# Shaping a minibinder to a DUF7668 domain

This site on a DUF7668 domain-containing protein from Deinococcus posed a problem of mixed chemistry. Its strands presented aromatic and aliphatic side chains, which favor burial, alongside acids and amides, which need polar partners when water is displaced. A helical, 94-residue minibinder had to accommodate both.

Target sequence: MQHITESQLKAEIKAIISLLVEENYRAIQVQNILPYGNIFVLIERIQQYPGHITMPPDRAFDDLEFIEFEVTEDNFFFQAELNLWFDNQESDLTASFLPSTDQAKSLICLYDLHVL

Starting binder: MTLEEVEKIMRKIVRKFEKKKRAFLRELRRDKGLSKKEKRERYREFQKELLKEFAGELKELLKQVLKDASPEERAEINQMALDSFFEFPKIMRQ

Modelled complex:
């Protein structure tokens, strides 16, 4: 896995969140954004959360939590986390992203959606 | 070491760190003296250290097994390591 720039990472995360806001779950499946996840669980988690999902403001992406580490020879992995926003307010529902194993379709994937 | 043995060891590592994560979240949930913000800050620090430790254990295992691996075995072992990251973090809780 090659390094991802901060600019690329922000753009990829924005694209995925846009699909969630648009409820375009078909695109999420086609782009293999949930390689080990269940799309129906993702939909249920979002729809059960109070309010309506909205796009985070640009400043939220400046506060992206990012951890980069090396796991195997020539492979850098990272984890990025960002709170989803509902009714234009920051929520405690957190999305976690990892590098994709199918980079022809997407550079990153969504691997977890959780509340503490 | 066979691919089967490598996979078994990786699953043990995943289970070890899942257990650590479950124990931490249980204790964090029980602590009524912490605000929501404080719990989030402690979770962030815990997750950062946990992932670093998890990646470190995988790296040590891979050093041992990749020396003797064929190109095909190397590809499968690297895929197993990647898959372990997806298995480890996949916890959706309310």
């Amino acid at each position: 896995m090659q390094h991802i720039t901060e600019s690329q990472l922000k753009a990829e995360i924005k694209a995925i969140i846009s699909l969630l806001v648009e409820e375009n779950y078909r695109a999420i499946q086609v782009q293999n954004i949930l390689p080990y996840g269940n799309i129906f669980v993702l939909i249920e988690r979002i729809q059960q959360y109070p309010g309506h999902i909205t796009m985070p403001p640009d400043r939220a992406f400046d506060d992206l939590e990012f951890i980069e580490f090396e796991v195997t020879e020539d492979n850098f992995f990272f984890q990025a986390e960002l709170n989803l926003w509902f009714d234009n307010q920051e929520s405690d529902l957190t999305a976690s992203f990892l590098p994709s194993t199918d980079q022809a379709k997407s550079l990153i994937c969504l691997y977890d959606l959780h509340v503490l | 070491m066979t691919l089967e043995e490598v996979e078994k060891i990786m699953r043990k590592i995943v289970r070890k760190f899942e257990k650590k994560k479950r124990a931490f979240l249980r204790e964090l949930r029980r602590d009524k003296g912490l605000s929501k913000k404080e719990k989030r800050e402690r979770y962030r620090e815990f997750q950062k250290e946990l992932l670093k430790e998890f990646a470190g254990e995988l790296k040590e295992l891979l050093k041992q097994v990749l020396k003797d691996a064929s190109p095909e075995e190397r590809a499968e072992i690297n895929q197993m390591a990647l898959d372990s990251f997806f298995e480890f973090p996949k916890i959706m809780r309310q």

All structures and binding effects here were computed predictions, not measurements. Each trial began from the best design so far, and only improvements were carried forward.

## Trial 1: L to F at position 82

On a first look, L to F at position 82 seemed neutral for predicted binding. In binder helix 3, leucine had touched target F77 and T101. The ring kept F77 but exchanged T101 for N75, apparently an even trade.

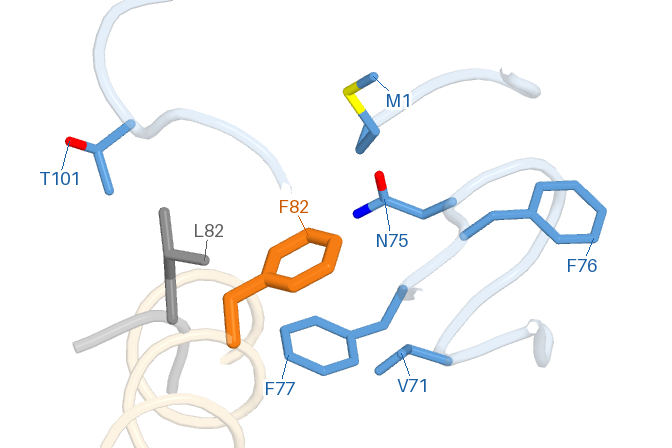
L to F at position 82 near target N75, F77 and T101, with the old side chain gray, the new one orange and target residues blue. Each close-up shows one of several predicted models, with close polar atoms joined by dashes; some don't hold up in repeat predictions, and the text doesn't count them.

## Trial 2: N to S at position 78

The variant with N to S at position 78 matched the best design so far in predicted binding. Serine lost this helix 3 position's contact with target T72, and binder L62 left target V71 and T72, suggesting that these contacts contributed little.

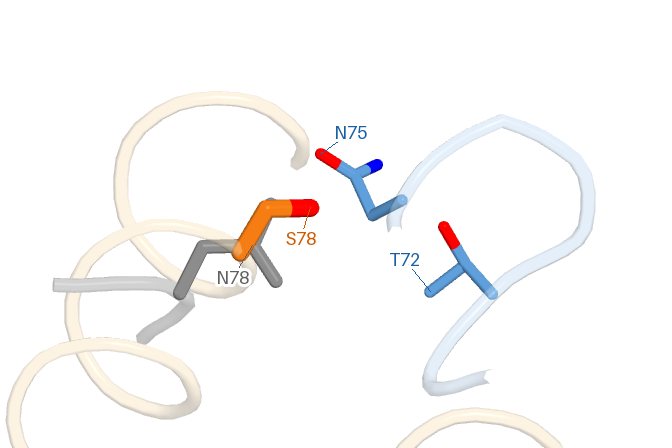
N to S at position 78, with target T72 and N75.

## Trial 3: L to V at position 58

L to V at position 58 was expected to leave affinity intact. Neither side chain at this helix 2 position made lasting contact with the target, which probably explained the tolerance.

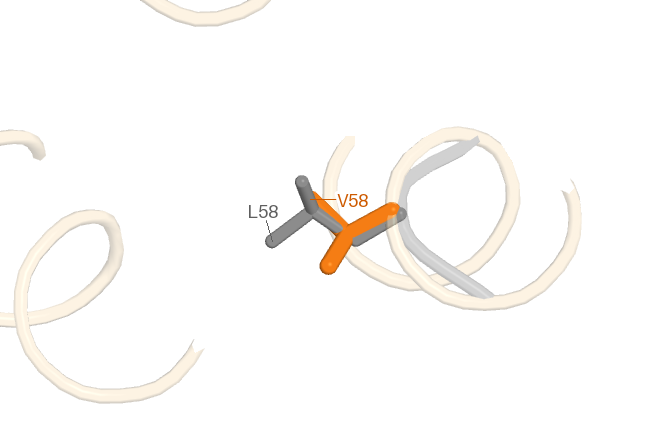
L to V at position 58, with the old binder overlaid on the new pose and no target residue near enough to draw.

## Trial 4: Y to P at position 43

For Y to P at position 43, the predicted verdict was strongly unfavorable. Tyrosine had rested against target H114 and L116, and the variant could not be placed reliably. Proline removed the ring and, lacking a backbone NH, may also have disrupted helix 2.

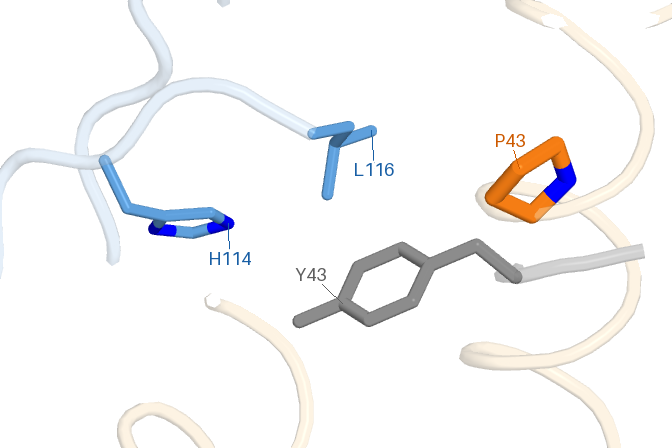
Y to P at position 43, with target H114 and L116.

## Trial 5: A to V at position 55

According to the model, A to V at position 55 decreased binding. Alanine in helix 2 had lain against target F69. The new binding mode was uncertain, but branched valine may have been too bulky there.

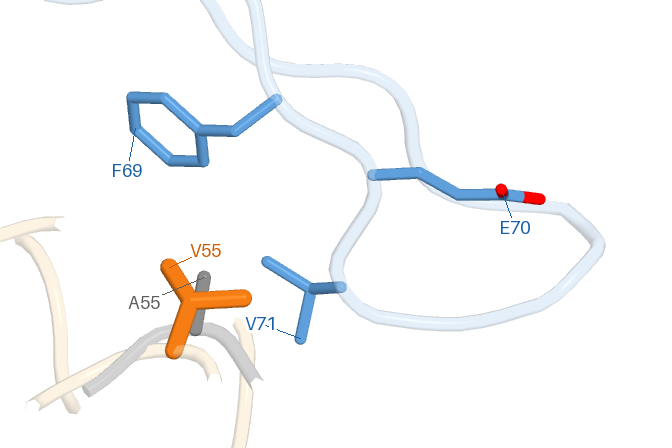
A to V at position 55, with target F69, E70 and V71.

## Trial 6: D to E at position 83, F to Y at 86 and P to A at 89

Together, these mutations were a probable impairment to modeled binding. In helix 3, D83 had hydrogen-bonded to target Y36, and F86 had nestled among target Y36, L98, T101, C109 and Y111. Binder loop residue P89 had also touched Y111. No dependable arrangement emerged, and no single mutation could be blamed.

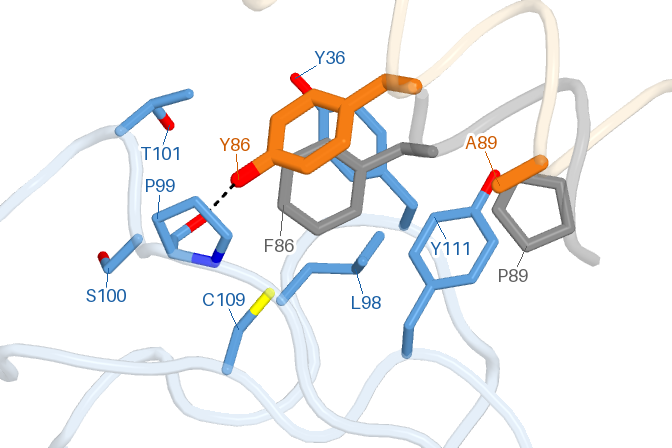
F to Y at position 86 and P to A at 89, with target Y36, L98, T101 and Y111.

## Trial 7: R to K at position 44

R to K at position 44 appeared neutral for predicted binding. Lysine preserved the positive charge and the salt bridge from helix 2 to target E65, apparently all that this arrangement required.

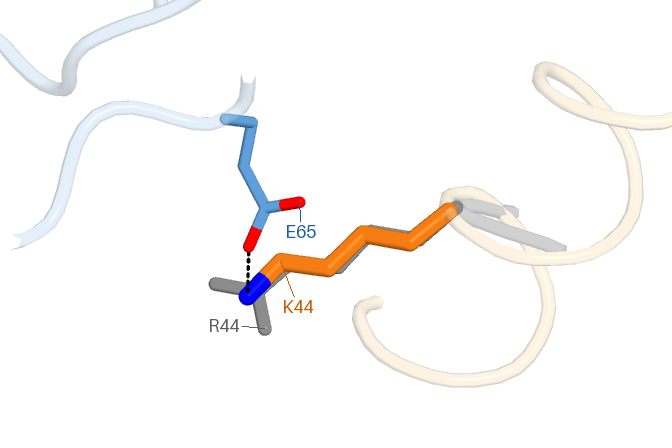
R to K at position 44, with target E65.

## Trial 8: N to Q at position 78

The variant with N to Q at position 78 paralleled the best design so far in computed binding. The longer amide only grazed target T72. As with serine, loosening that contact seemed to cost little.

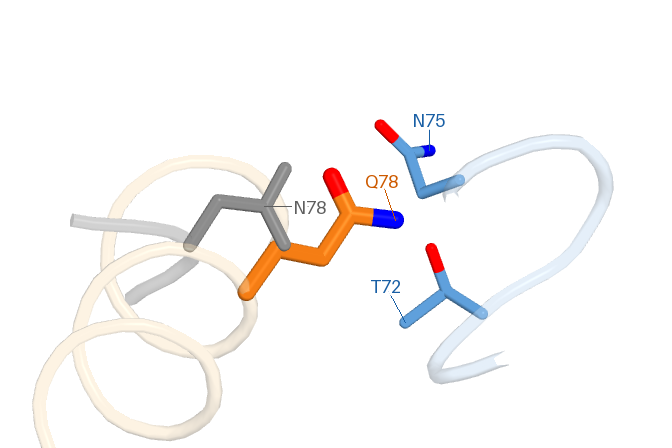
N to Q at position 78, with target T72 and N75.

## Trial 9: P to I at position 89

P to I at position 89 was expected to preserve affinity. Isoleucine kept target Y111 and added L98, but the binder shifted. Its K36 lost a salt bridge to target D92, and its R40 exchanged hydrogen bonds with target N83 and T94 for one to the L116 backbone. Gains and losses probably canceled.

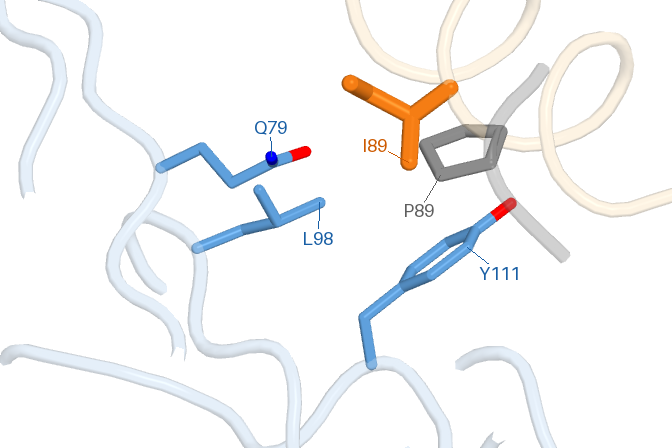
P to I at position 89, with target Q79, L98 and Y111.

## Trial 10: Q to L at position 79, F to I at 85 and P to W at 89

The predicted verdict on this combination was unfavorable. In helix 3, Q79 had only brushed target T101, whereas F85 had covered target F69, V71 and F77. Tryptophan also added considerable bulk where proline had met target Y111. The variant's placement was unreliable, leaving the cause unresolved.

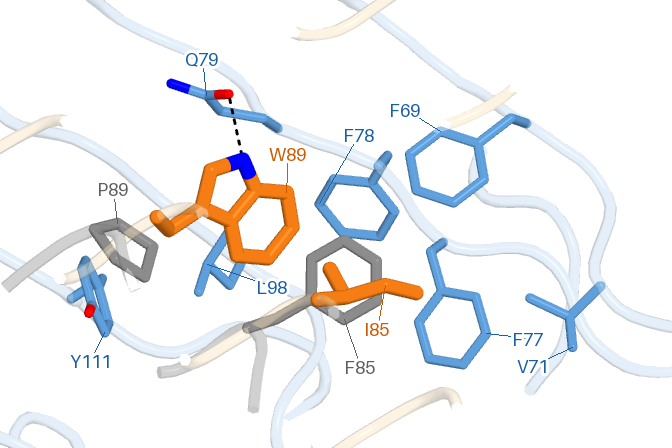
F to I at position 85 and P to W at 89, with target F69, V71, F77 and Y111.

## Trial 11: F to Y at position 86

According to the model, F to Y at position 86 increased binding, and it was carried forward. The ring stayed among target Y36, L98, T101 and C109, traded Y111 for F77, and gained a hydrogen bond to the P99 backbone. The hydroxyl probably helped by adding a polar anchor while preserving burial. Binder R44 also formed hydrogen bonds to target Q79 and the E65 backbone. The loss in trial 6 therefore likely involved the accompanying mutations.

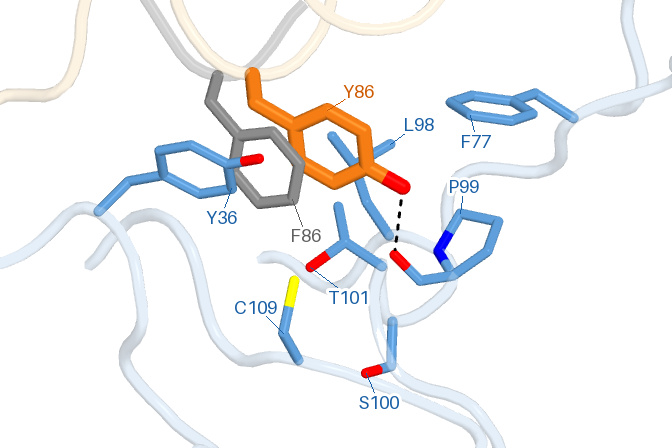
F to Y at position 86, with target Y36, F77, L98 and P99.

## Trial 12: F to V at position 85

F to V at position 85 was a probable improvement in modeled binding and was kept. Valine retained target F69, V71 and F77 and added L98. Binder L51, A55 and L58 gained contacts with target I67, F69 and V71, respectively, suggesting that a compact side chain let helix 2 settle closer.

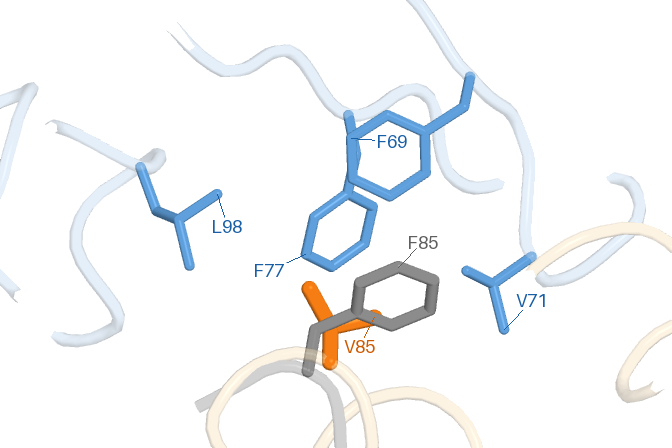
F to V at position 85, with target F69, V71, F77 and L98.

## Trial 13: L to F at position 51, K to N at 59 and M to F at 92

These mutations seemed to hurt predicted binding severely. In helix 2, F51 lost leucine's contact with target I67, and N59 replaced a salt bridge to target E70 with backbone hydrogen bonds. In the binder's terminal loop, flexible M92 had reached target L34, L42, Y111 and D112, whereas the rigid ring touched only D112. Any of these losses could have contributed.

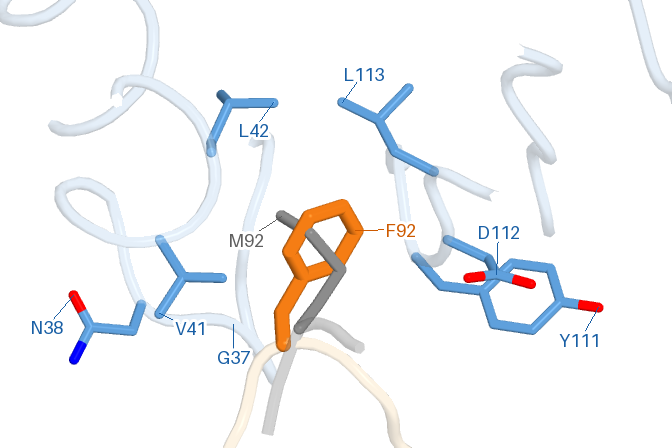
M to F at position 92, with target L42, Y111 and D112.

## Trial 14: R to Q at position 40

The variant with R to Q at position 40 outperformed the best design so far in predicted binding and replaced it. By this stage, the helix 2 arginine had turned toward target E90, forming a salt bridge. Glutamine instead hydrogen-bonded to target N83 and T94 and lay against L116, as arginine originally had. The shorter, neutral amide apparently suited that uncharged polar patch better.

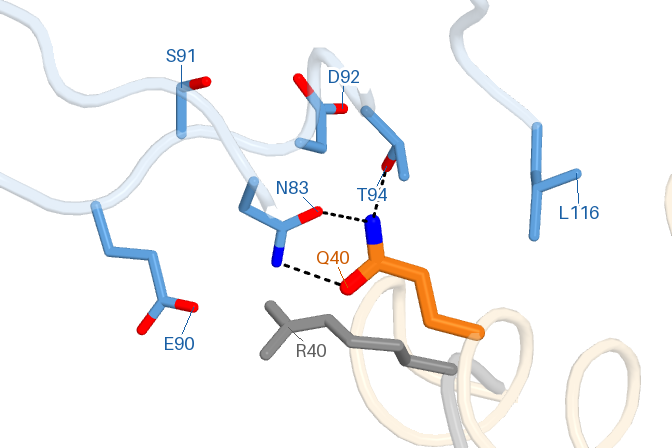
R to Q at position 40, with target N83, E90, T94 and L116.

## Trial 15: R to K at position 44

This time, R to K at position 44 was expected to lower affinity. Arginine now hydrogen-bonded to target Q79 and the backbones of E65 and Q79, and touched I67 and E81. Lysine kept only the E65 salt bridge. Charge had sufficed in trial 7, but this network probably needed arginine's broad guanidinium group.

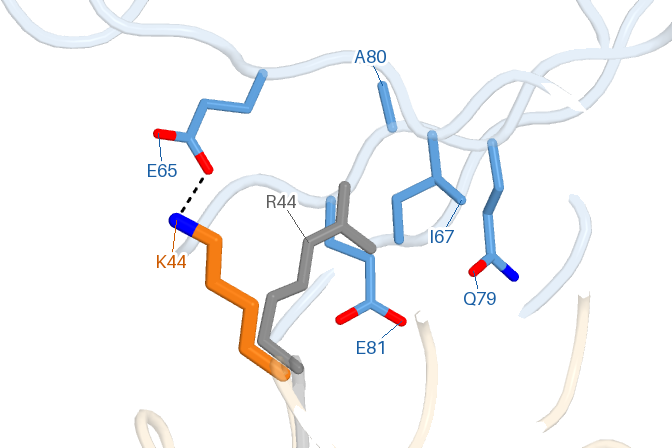
R to K at position 44, with target E65, I67, Q79 and E81.

## Trial 16: Q to R at position 40, Q to K at 47 and L to F at 62

The predicted verdict on these helix 2 mutations was strongly unfavorable. R40 lost glutamine's hydrogen bonds to target N83 and T94, K47 turned a hydrogen bond with target E81 into a salt bridge, and F62 only skimmed target T72. The binder shifted, weakening its R44 network. The reversal at position 40 agreed with trial 14 but could not be assigned the whole loss.

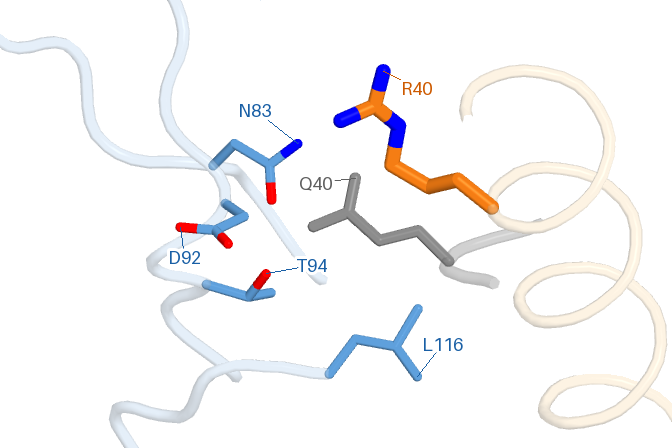
Q to R at position 40, with target N83, T94 and L116.

## Trial 17: K to L at position 90

According to the model, K to L at position 90 left binding essentially unaffected. Both side chains at this loop position touched target Y36 and Y111, and leucine added D112. Lysine's hydrocarbon stem may already have supplied the useful contact.

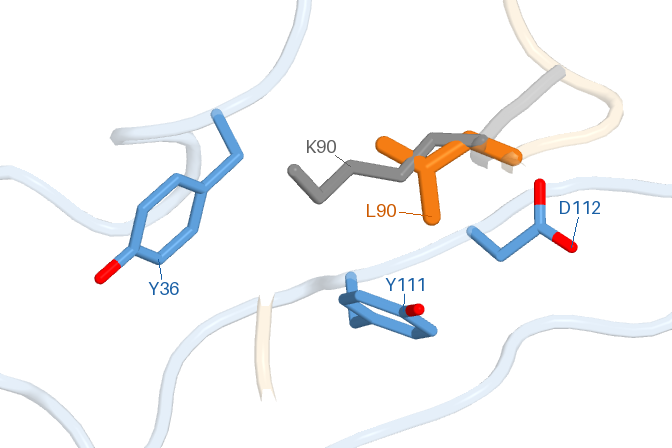
K to L at position 90, with target Y36, Y111 and D112.

## Trial 18: A to G at position 55, L to Y at 82 and R to N at 93

This combination was a probable improvement in modeled binding and was carried forward. G55 gave up target F69 and lightly touched E70 and V71. Y82 kept target N75 and F77 but lost V71 and T72. In the loop, N93 brushed target Y36, V41 and R45, where arginine had made no lasting contact. The backbone of binder M92 gained hydrogen bonds to target R45 and D112. A better-seated tail may have helped, but no mutation could be credited alone.

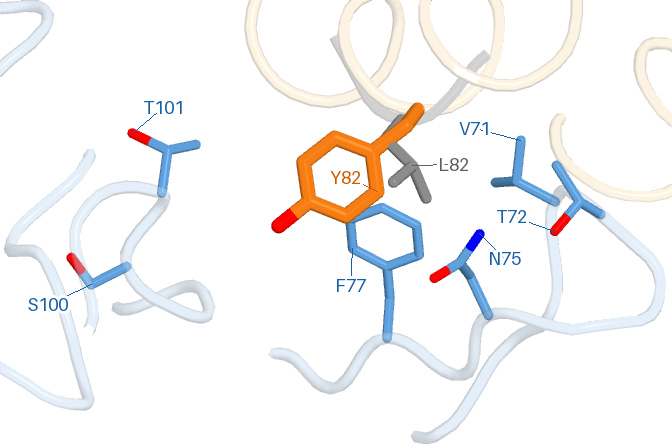
L to Y at position 82, with target V71, T72, N75 and F77.

## Trial 19: V to L at position 85

V to L at position 85 seemed to hurt predicted binding. Leucine touched the same target F69, V71 and F77, so local contacts did not explain the loss. However, the binder's tail lost contact with target V41 and hydrogen bonds to L113 and R45. Like phenylalanine, leucine may have been too large for the best overall fit.

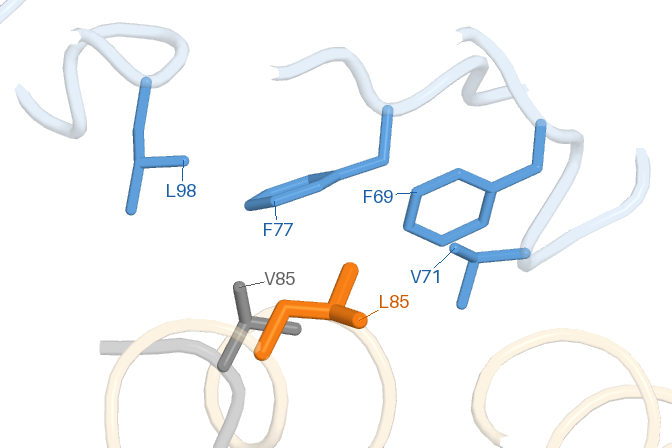
V to L at position 85, with target F69, V71 and F77.

## The resulting design

The best design came from trial 18 and carried Q40, G55, Y82, V85, Y86 and N93. Its interface was modeled with confidence, and its predicted binding far exceeded that of the starting binder.

Final binder: MTLEEVEKIMRKIVRKFEKKKRAFLRELRRDKGLSKKEKQERYREFQKELLKEFGGELKELLKQVLKDASPEERAEINQMAYDSVYEFPKIMNQ

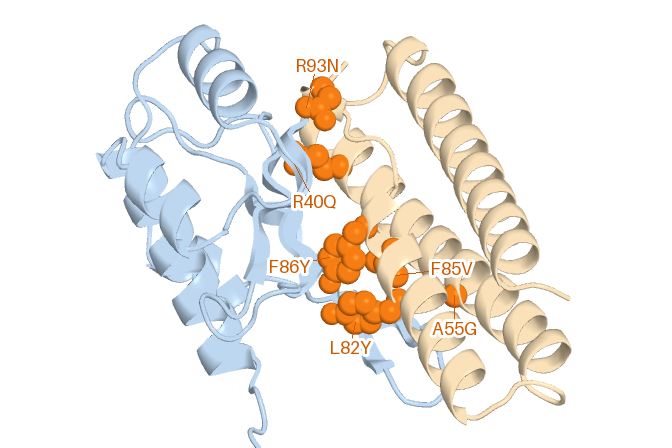
The final complex, with the target pale blue, the binder pale orange and side chains differing from the start as orange spheres.

## What the predictions favored

At the hydrophobic center, the predictions favored compact valine at binder position 85, against target F69, V71 and F77, and tyrosine at 86, burying its ring while bonding to the target P99 backbone. At the polar end, they favored glutamine at 40, facing target N83, and arginine at 44, bridging target E65 and Q79.

The final model also retained binder Y43 against target L116, L51 against target I67 and F69, K59 paired with target E70, and M92 beside target V41, L42 and L113. The last three were changed only together, so their individual importance remained uncertain. Binder positions 58, 78 and 90 tolerated the mutations tried.

The predictions argued against proline at 43, a side chain larger than alanine at 55, leucine or phenylalanine at 85, and lysine at 44 once arginine's hydrogen-bond network had formed.